A methionine near the target's C-terminus, set in a short helical stretch beside a leucine, is the most distinctive residue of this site. The target is a bacterial DUF1573 domain-containing protein, and the binder is a helical minibinder of 69 residues. Every structure and binding effect described here is a computational prediction, not a measurement.

Target sequence: MNKVLLALTLFLATSLVSQAQEKKVETKANPNAPVFKFQEEIFDFGEIPEGPQVTHEFKFKNIGKEPLVLANVKASCGCTTPSWPKEPVLPGKESSVTATYNTQGRVGPFTKAISITSNASEAVKVISIKGTVLSPEQEKSVPVKTPALMMAPK

Starting binder: DSYLERDFYKFLFLFMRLKRRIEREGRYDRREARFYYRVFLEYRRRLRGPQFRQYFRDMRRFFRRYLGQ

The predicted pose of the binder on its target:
């Protein structure tokens, strides 16, 4: 009787400690952890024609004290193809995550998130691309701000 | 620089609109095409990333075809 009761209480206590340990799996802040420093986390392509793929390179620096390792990079849809460094980004060094959007068959506004999973202090970093894909018919009627290099006098 | 890149995508839009018009109509304003060519040269000189190489290759092919450049 006492041995069975003691075993039941030990089992319940072990289960409670296990649940508390799972809740305590929150990692301590690491002051030396890698840190992304992006110049921009959102890139707007503006109005773009339907047809081509469009690509943006999100440049970043590792401003932490440990090597930055990108475990995975995922886009919010298959229309967006990410590319990222597979080797660690050493402290103080620069690298990039590239996002390519396929505009074919995708007329309209878009916003696509790119989630970067890493050993950085922010374990999931989100960057985004956006813009508006125009059909050939829409291209005729959309006012487009003149590019600066087309306005500059010689 | 991201400002120049955004500016380039505005030019890409205008370039593609010009290209599609010329391909549809079979005629073009040579002065207008030469202006776009000069602007293309400035973007190509200033934008060095590998992501721009295909755009510049396609643009150069277009200008070679219609301007002999």
């Amino acid at each position: 009787m006492n041995k069975v009761l003691l075993a039941l209480t030990l089992f319940l206590a072990t289960s409670l400690v296990s649940q508390a340990q799972e809740k305590k799996v929150e990692t301590k802040a690491n002051p030396n952890a890698p840190v992304f420093k992006f110049q921009e986390e959102i890139f707007d392509f503006g109005e773009i024609p339907e047809g081509p793929q469009v690509t943006h390179e999100f440049k970043f620096k590792n401003i932490g004290k440990e090597p930055l390792v990108l475990a995975n990079v995922k886009a919010s849809c298959g229309c967006t193809t990410p590319s990222w460094p597979k080797e660690p980004v050493l402290p103080g060094k620069e690298s990039s995550v590239t996002a390519t959007y396929n505009t074919q068959g995708r007329v309209g506004p878009f916003t696509k998130a790119i989630s970067i999973t890493s050993n950085a202090s922010e374990a999931v970093k989100v960057i985004s691309i956006k813009g508006t894909v125009l059909s050939p018919e829409q291209e005729k009627s959309v006012p487009v701000k003149t590019p600066a290099l087309m306005m500059a006098p010689k | 620089d991201s400002y120049l890149e955004r500016d380039f995508y505005k030019f890409l839009f205008l370039f593609m609109r010009l290209k599609r018009r010329i391909e549809r109509e079979g005629r073009y304003d040579r002065r207008e095409a030469r202006f776009y060519y000069r602007v293309f040269l400035e973007y190509r000189r200033r934008l060095r990333g590998p992501q721009f190489r295909q755009y510049f290759r396609d643009m150069r092919r277009f200008f070679r075809r219609y301007l002999g450049q």

That methionine is Met150. In the starting model, the binder's first helix runs from the target's strand residues Phe43 and Ile48 across to Val144, Pro147 and Met150. Its second helix covers the target's Leu149 and Met150, and its third meets the target's backbone at Gln53 and Thr55. All changes are in the binder. Each variant is compared with the reference, the best design up to that point.

## Variant 1: positions 13 and 35

Changing phenylalanine 13 and phenylalanine 35 both to isoleucine leaves the ranking about level. Ile13 keeps the target's Ile48, Pro49 and Val144, and exchanges Leu134 and Glu139 for Glu47. Ile35 loses the ring's contact with target Met150. Neither aromatic ring seems essential, but the starting design remains the reference.

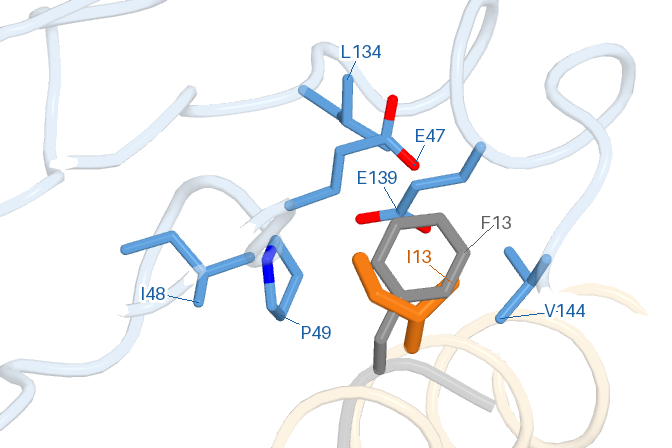
Phenylalanine 13 to isoleucine near target Ile48, Pro49 and Val144, with the old side chain gray, the new one orange and target residues blue. In every panel, a dashed line is a polar contact in that particular model; the description keeps to bonds found in a majority of the models.

## Variant 2: positions 5 and 16

With glutamate 5 to threonine and methionine 16 to valine, predicted binding is essentially unchanged. Thr5 still rests against target Phe43 but lacks the glutamate's hydrogen bond to His56. Val16 meets target Pro49 as the methionine did. The shorter side chains appear tolerated together, and neither is kept.

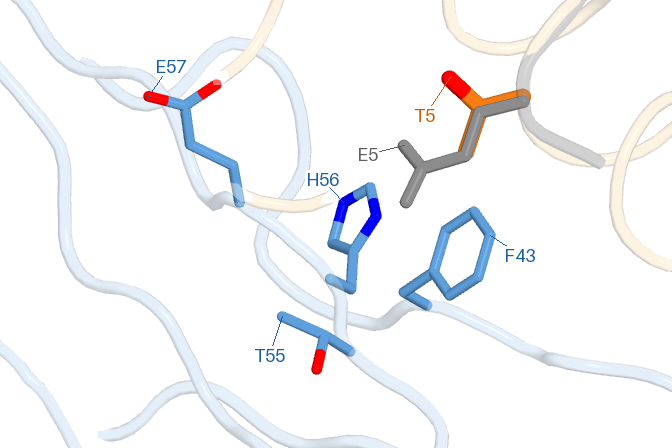
Glutamate 5 to threonine, with target Phe43 and His56.

## Variant 3: positions 3 and 55

Tyrosine 3 to tryptophan, together with tyrosine 55 to histidine, ranks far better. Tyr3 had no steady partner, and Trp3 only grazes target Ala148, although the neighbouring binder Leu4 now reaches target Leu149. His55 retains the hydrogen bond to the target backbone at Gln53 and gives up the one at Thr55. These modest differences hardly explain so large a gain, and neither change can be credited alone. Both enter the reference.

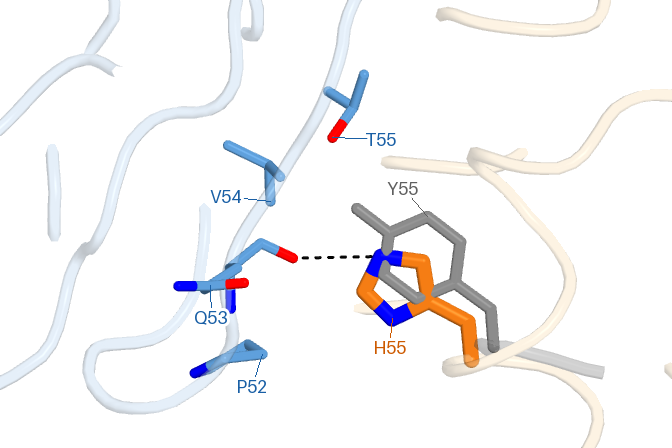
Tyrosine 55 to histidine beside target Gln53, Val54 and Thr55.

## Variant 4: positions 36 and 42

The calculation strongly disfavors tyrosine 36 to aspartate combined with glutamate 42 to tryptophan. Asp36 loses the tyrosine's contact with target Met150, plausibly because a short, charged side chain covers methionine poorly. Trp42 finds no steady partner, where the glutamate brushed target Leu149. The binder also shifts: its Ser2 and Arg6 release target Glu40, and its Leu4 leaves Leu149. The pair is dropped.

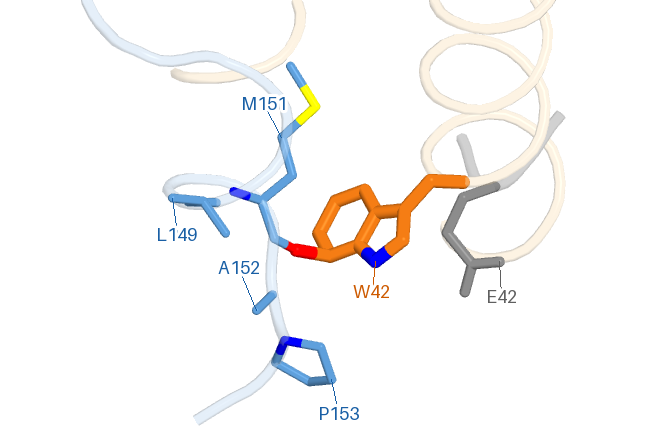
Glutamate 42 to tryptophan, with target Leu149, Met151 and Pro153.

## Variant 5: position 5

Glutamate 5 to alanine scores below the reference and is not kept. Ala5 still touches target Phe43, but the hydrogen bond to His56 disappears, as does the salt bridge between binder Arg6 and target Glu40. The threonine variant also lacked the His56 bond and held level, so the cost may lie in removing a polar side chain here altogether.

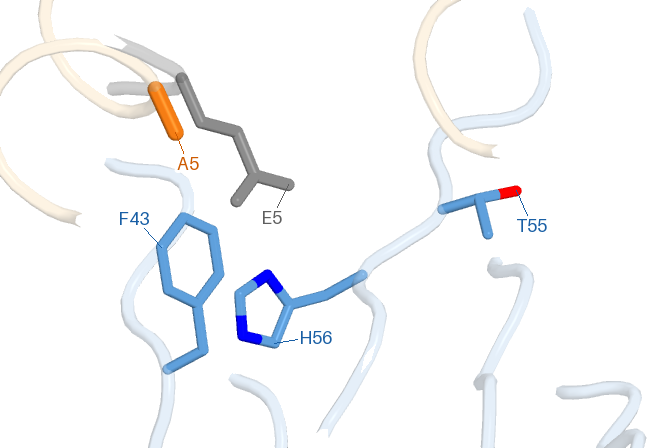
Glutamate 5 to alanine, with target Phe43, Thr55 and His56.

## Variant 6: positions 5 and 36

Glutamate 5 to aspartate plus tyrosine 36 to histidine is predicted to improve binding. Asp5 stays against target Phe43 without reaching His56, and binder Ser2 now joins it on that ring. His36 preserves the contact with target Met150, offering a flat face much as tyrosine did. The His56 bond is evidently dispensable in this combination, though the source of the gain is unresolved. Both changes carry forward.

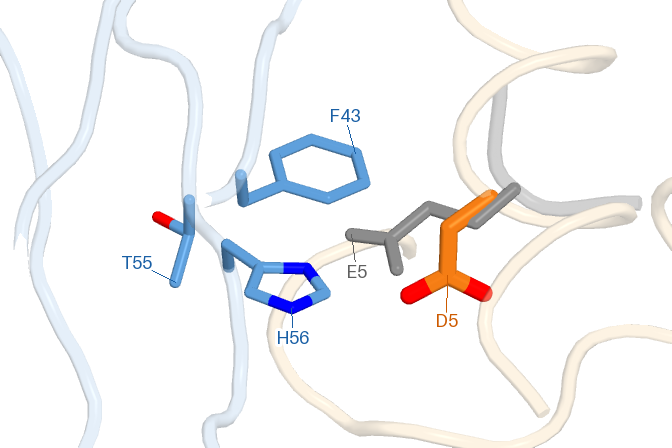
Glutamate 5 to aspartate near target Phe43 and His56.

## Variant 7: position 42

On its own, glutamate 42 to tyrosine ranks far worse. The ring lies against target Leu149, which the glutamate only skimmed. In exchange, binder Arg46 loses Leu149, while binder Asp7 and Phe11 lose their packing against target Ala148 and Pro147. Position 42 seems to influence how other side chains settle on this segment despite making little contact itself. The glutamate stays.

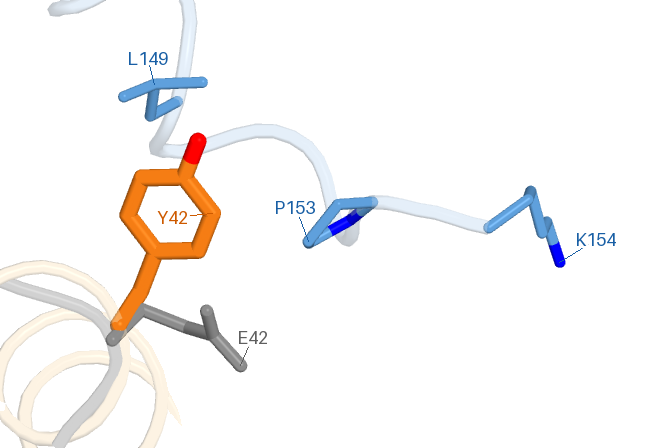
Glutamate 42 to tyrosine, with target Leu149, Pro153 and Lys154.

## Variant 8: position 10

Lysine 10 to isoleucine is predicted to bind more weakly. Ile10 keeps the lysine's contact with target Pro147 and adds Lys145, while binder Arg6 gains a hydrogen bond to the target backbone at Asp44. The contacts do not explain the decline. Lysine's flexibility or charge may suit this spot, and it is retained.

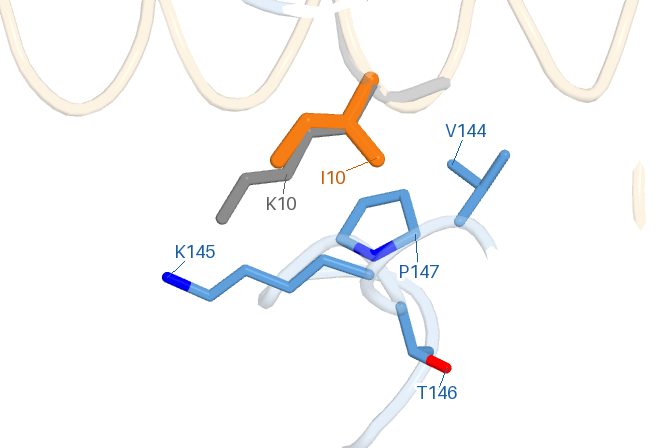
Lysine 10 to isoleucine alongside target Val144 through Pro147.

## Variant 9: position 39

The ranking hardly moves with valine 39 to leucine. Both side chains touch target Leu149 and Met150. With leucine present, however, binder Phe11 loses Pro147 and Met150, and binder His36 loses Met150. The larger residue may simply displace its neighbours on an already covered hydrophobic patch. Valine remains in the reference.

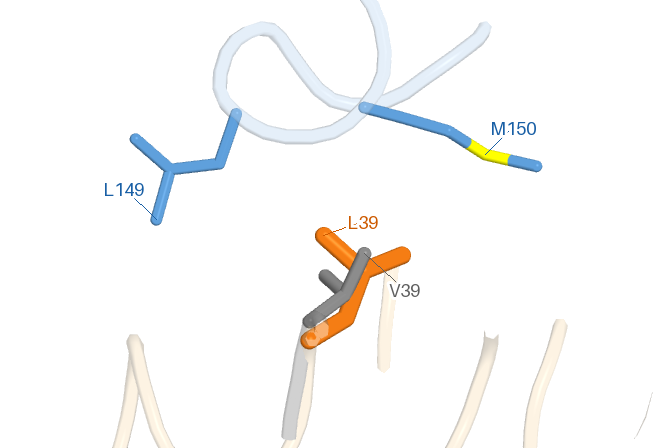
Valine 39 to leucine against target Leu149 and Met150.

## Variant 10: position 13

Phenylalanine 13 to glutamate scores above the reference and is adopted. Glu13 keeps the target's Pro49, Leu134 and Val144 but leaves Ile48 and Glu139, and binder Tyr9 takes up Ile48. Binder Arg24 forms a salt bridge with target Glu139 and no longer sits close to the like-charged Lys140, while binder Arg20 loses its hydrogen bond to the target backbone at Glu50. Glutamate's methylene groups may supply enough packing, with the gain perhaps arising from the rearranged charges nearby.

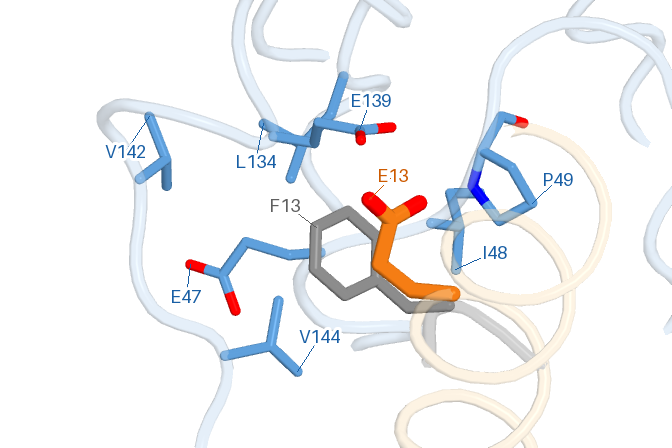
Phenylalanine 13 to glutamate among target Ile48, Pro49, Leu134 and Val144.

## Variant 11: position 17

Arginine 17 to asparagine is predicted to impair binding severely. In the reference, Arg17 lies along target Glu139 and hydrogen bonds to the backbone at Glu139 and Val142. The variant cannot be placed reliably, so its contacts are unknown. Asparagine probably lacks the reach and the multi-donor tip needed to bridge those backbone groups, and arginine stays.

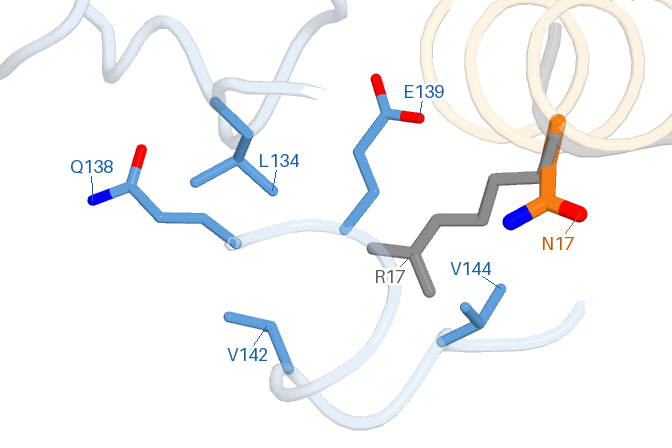
Arginine 17 to asparagine, with target Glu139, Val142 and Val144.

## Variant 12: positions 43 and 55

A variant carrying tyrosine 43 to leucine and histidine 55 to serine scores far below the reference. Binder Tyr43 had covered target Leu149, and His55 had bonded to the target backbone at Gln53. No trustworthy arrangement emerges for the new complex. The shorter side chains may fall short of these partners, but either change could be responsible, and both are discarded.

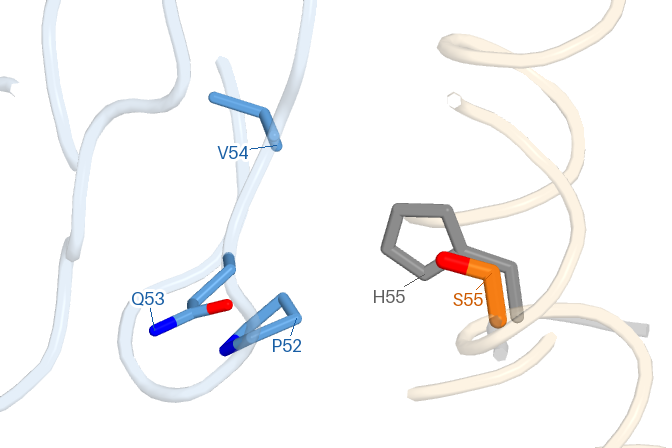
Histidine 55 to serine near target Pro52, Gln53 and Val54.

## Variant 13: positions 17 and 35

Arginine 17 to tyrosine with phenylalanine 35 to methionine is heavily disfavored. The changes remove the arginine that bonded to the target backbone and the ring that met target Met150 and Pro153, and the binder's position becomes uncertain. Since replacing Arg17 alone had a similar effect, it is the likelier cause, as tyrosine cannot reproduce arginine's hydrogen bonding. The reference stands.

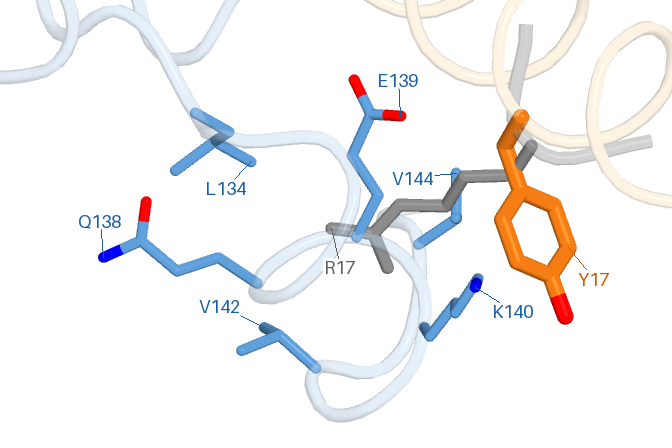
Arginine 17 to tyrosine, with target Glu139, Lys140 and Val142.

## Variant 14: positions 4 and 10

Leucine 4 to tryptophan and lysine 10 to proline together rank far worse. Trp4 keeps the leucine's contact with target Leu149. Pro10 only skims its surroundings, whereas lysine lay against target Lys145 and Pro147. Binder Ser2, Asp5 and Asp7 lose contacts with target Glu40, Phe43 and Ala148, respectively. Proline lacks the amide hydrogen a helix needs and may disturb this stretch, although its effect is not isolated. Neither change is kept.

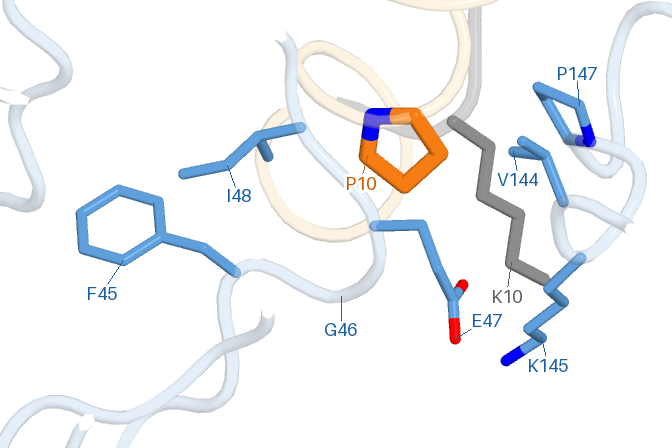
Lysine 10 to proline, with target Phe45, Ile48, Lys145 and Pro147.

## Variant 15: positions 6 and 10

Predicted binding is much weaker with arginine 6 to histidine and lysine 10 to phenylalanine. His6 stays on target Phe43 but trades the Glu40 salt bridge for a backbone hydrogen bond at Asp44. Phe10 adds target Val144 to the lysine's partners, while binder Leu14 loses it. Removing two positive charges near the target's acidic residues may be costly, though the changes cannot be separated. Both are set aside.

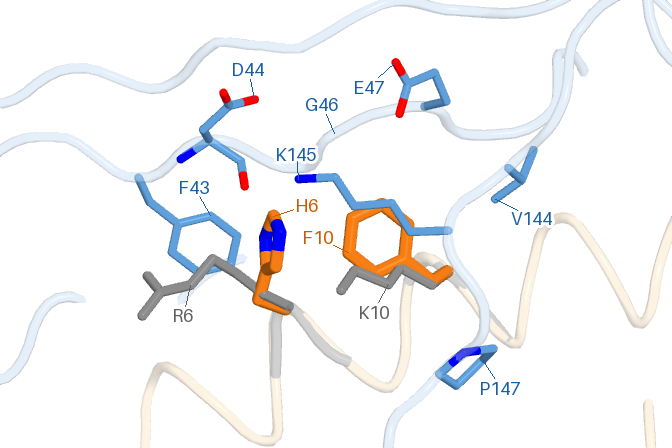
Arginine 6 to histidine and lysine 10 to phenylalanine, with target Phe43, Asp44, Val144 and Pro147.

## Variant 16: positions 5 and 42

Aspartate 5 to asparagine, paired with glutamate 42 to aspartate, falls far below the reference. Asp5 had touched target Phe43, and Glu42 lay at the fringe of target Leu149 and Lys154. The model now finds no dependable binding position. These light contacts do not explain such a drop from two conservative changes, and neither is adopted.

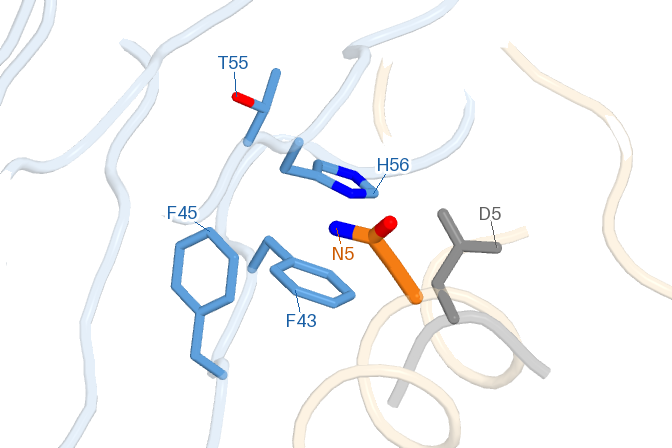
Aspartate 5 to asparagine near target Phe43 and His56, with the variant laid onto the earlier design's pose.

## The overall best

Variant 10 is the best design. It ranks far better than the start, and its interface is confidently predicted. It carries Trp3, Asp5, Glu13, His36 and His55.

Final binder: DSWLDRDFYKFLELFMRLKRRIEREGRYDRREARFHYRVFLEYRRRLRGPQFRQHFRDMRRFFRRYLGQ

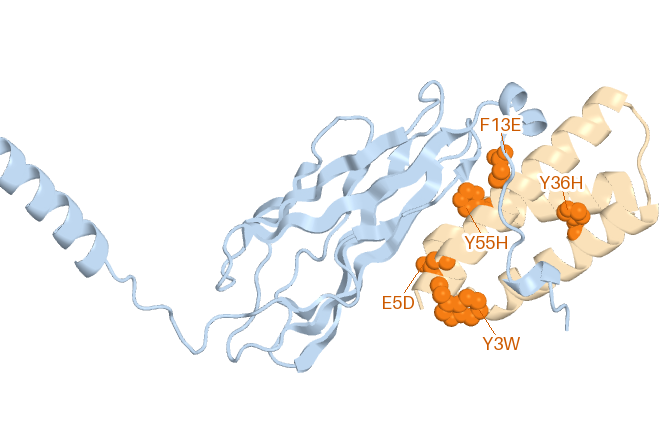
The final complex, with the target pale blue, the binder pale orange and side chains that differ from the start as orange spheres.

## What the target wants

The predictions favor a binder that covers the target's Pro147, Leu149 and Met150 with hydrophobic side chains. Binder Phe11, Leu14, Phe35, Val39 and Tyr43 do this, with histidine or tyrosine at 36. Binder Asp7 bonds to that segment's backbone and Tyr9 lies across the target's strand face, though neither was varied.

Around this core, the calculation favors long, charged residues: Arg17 for the target backbone at Glu139 and Val142, Lys10 against Pro147, and glutamate over phenylalanine at 13. Binder Arg6, Arg20 and Arg24 supply salt bridges to target Glu40 and Glu139. Trp3 with His55, and Asp5 with His36, are supported only as pairs.

The predictions argue against alanine at binder position 5 and against replacing Lys10, Arg17 or Glu42, since every variant that did so ranked worse. Added hydrophobic contact brings no predicted benefit at positions 10 and 42, so each change is best judged along with its effect on neighbouring side chains.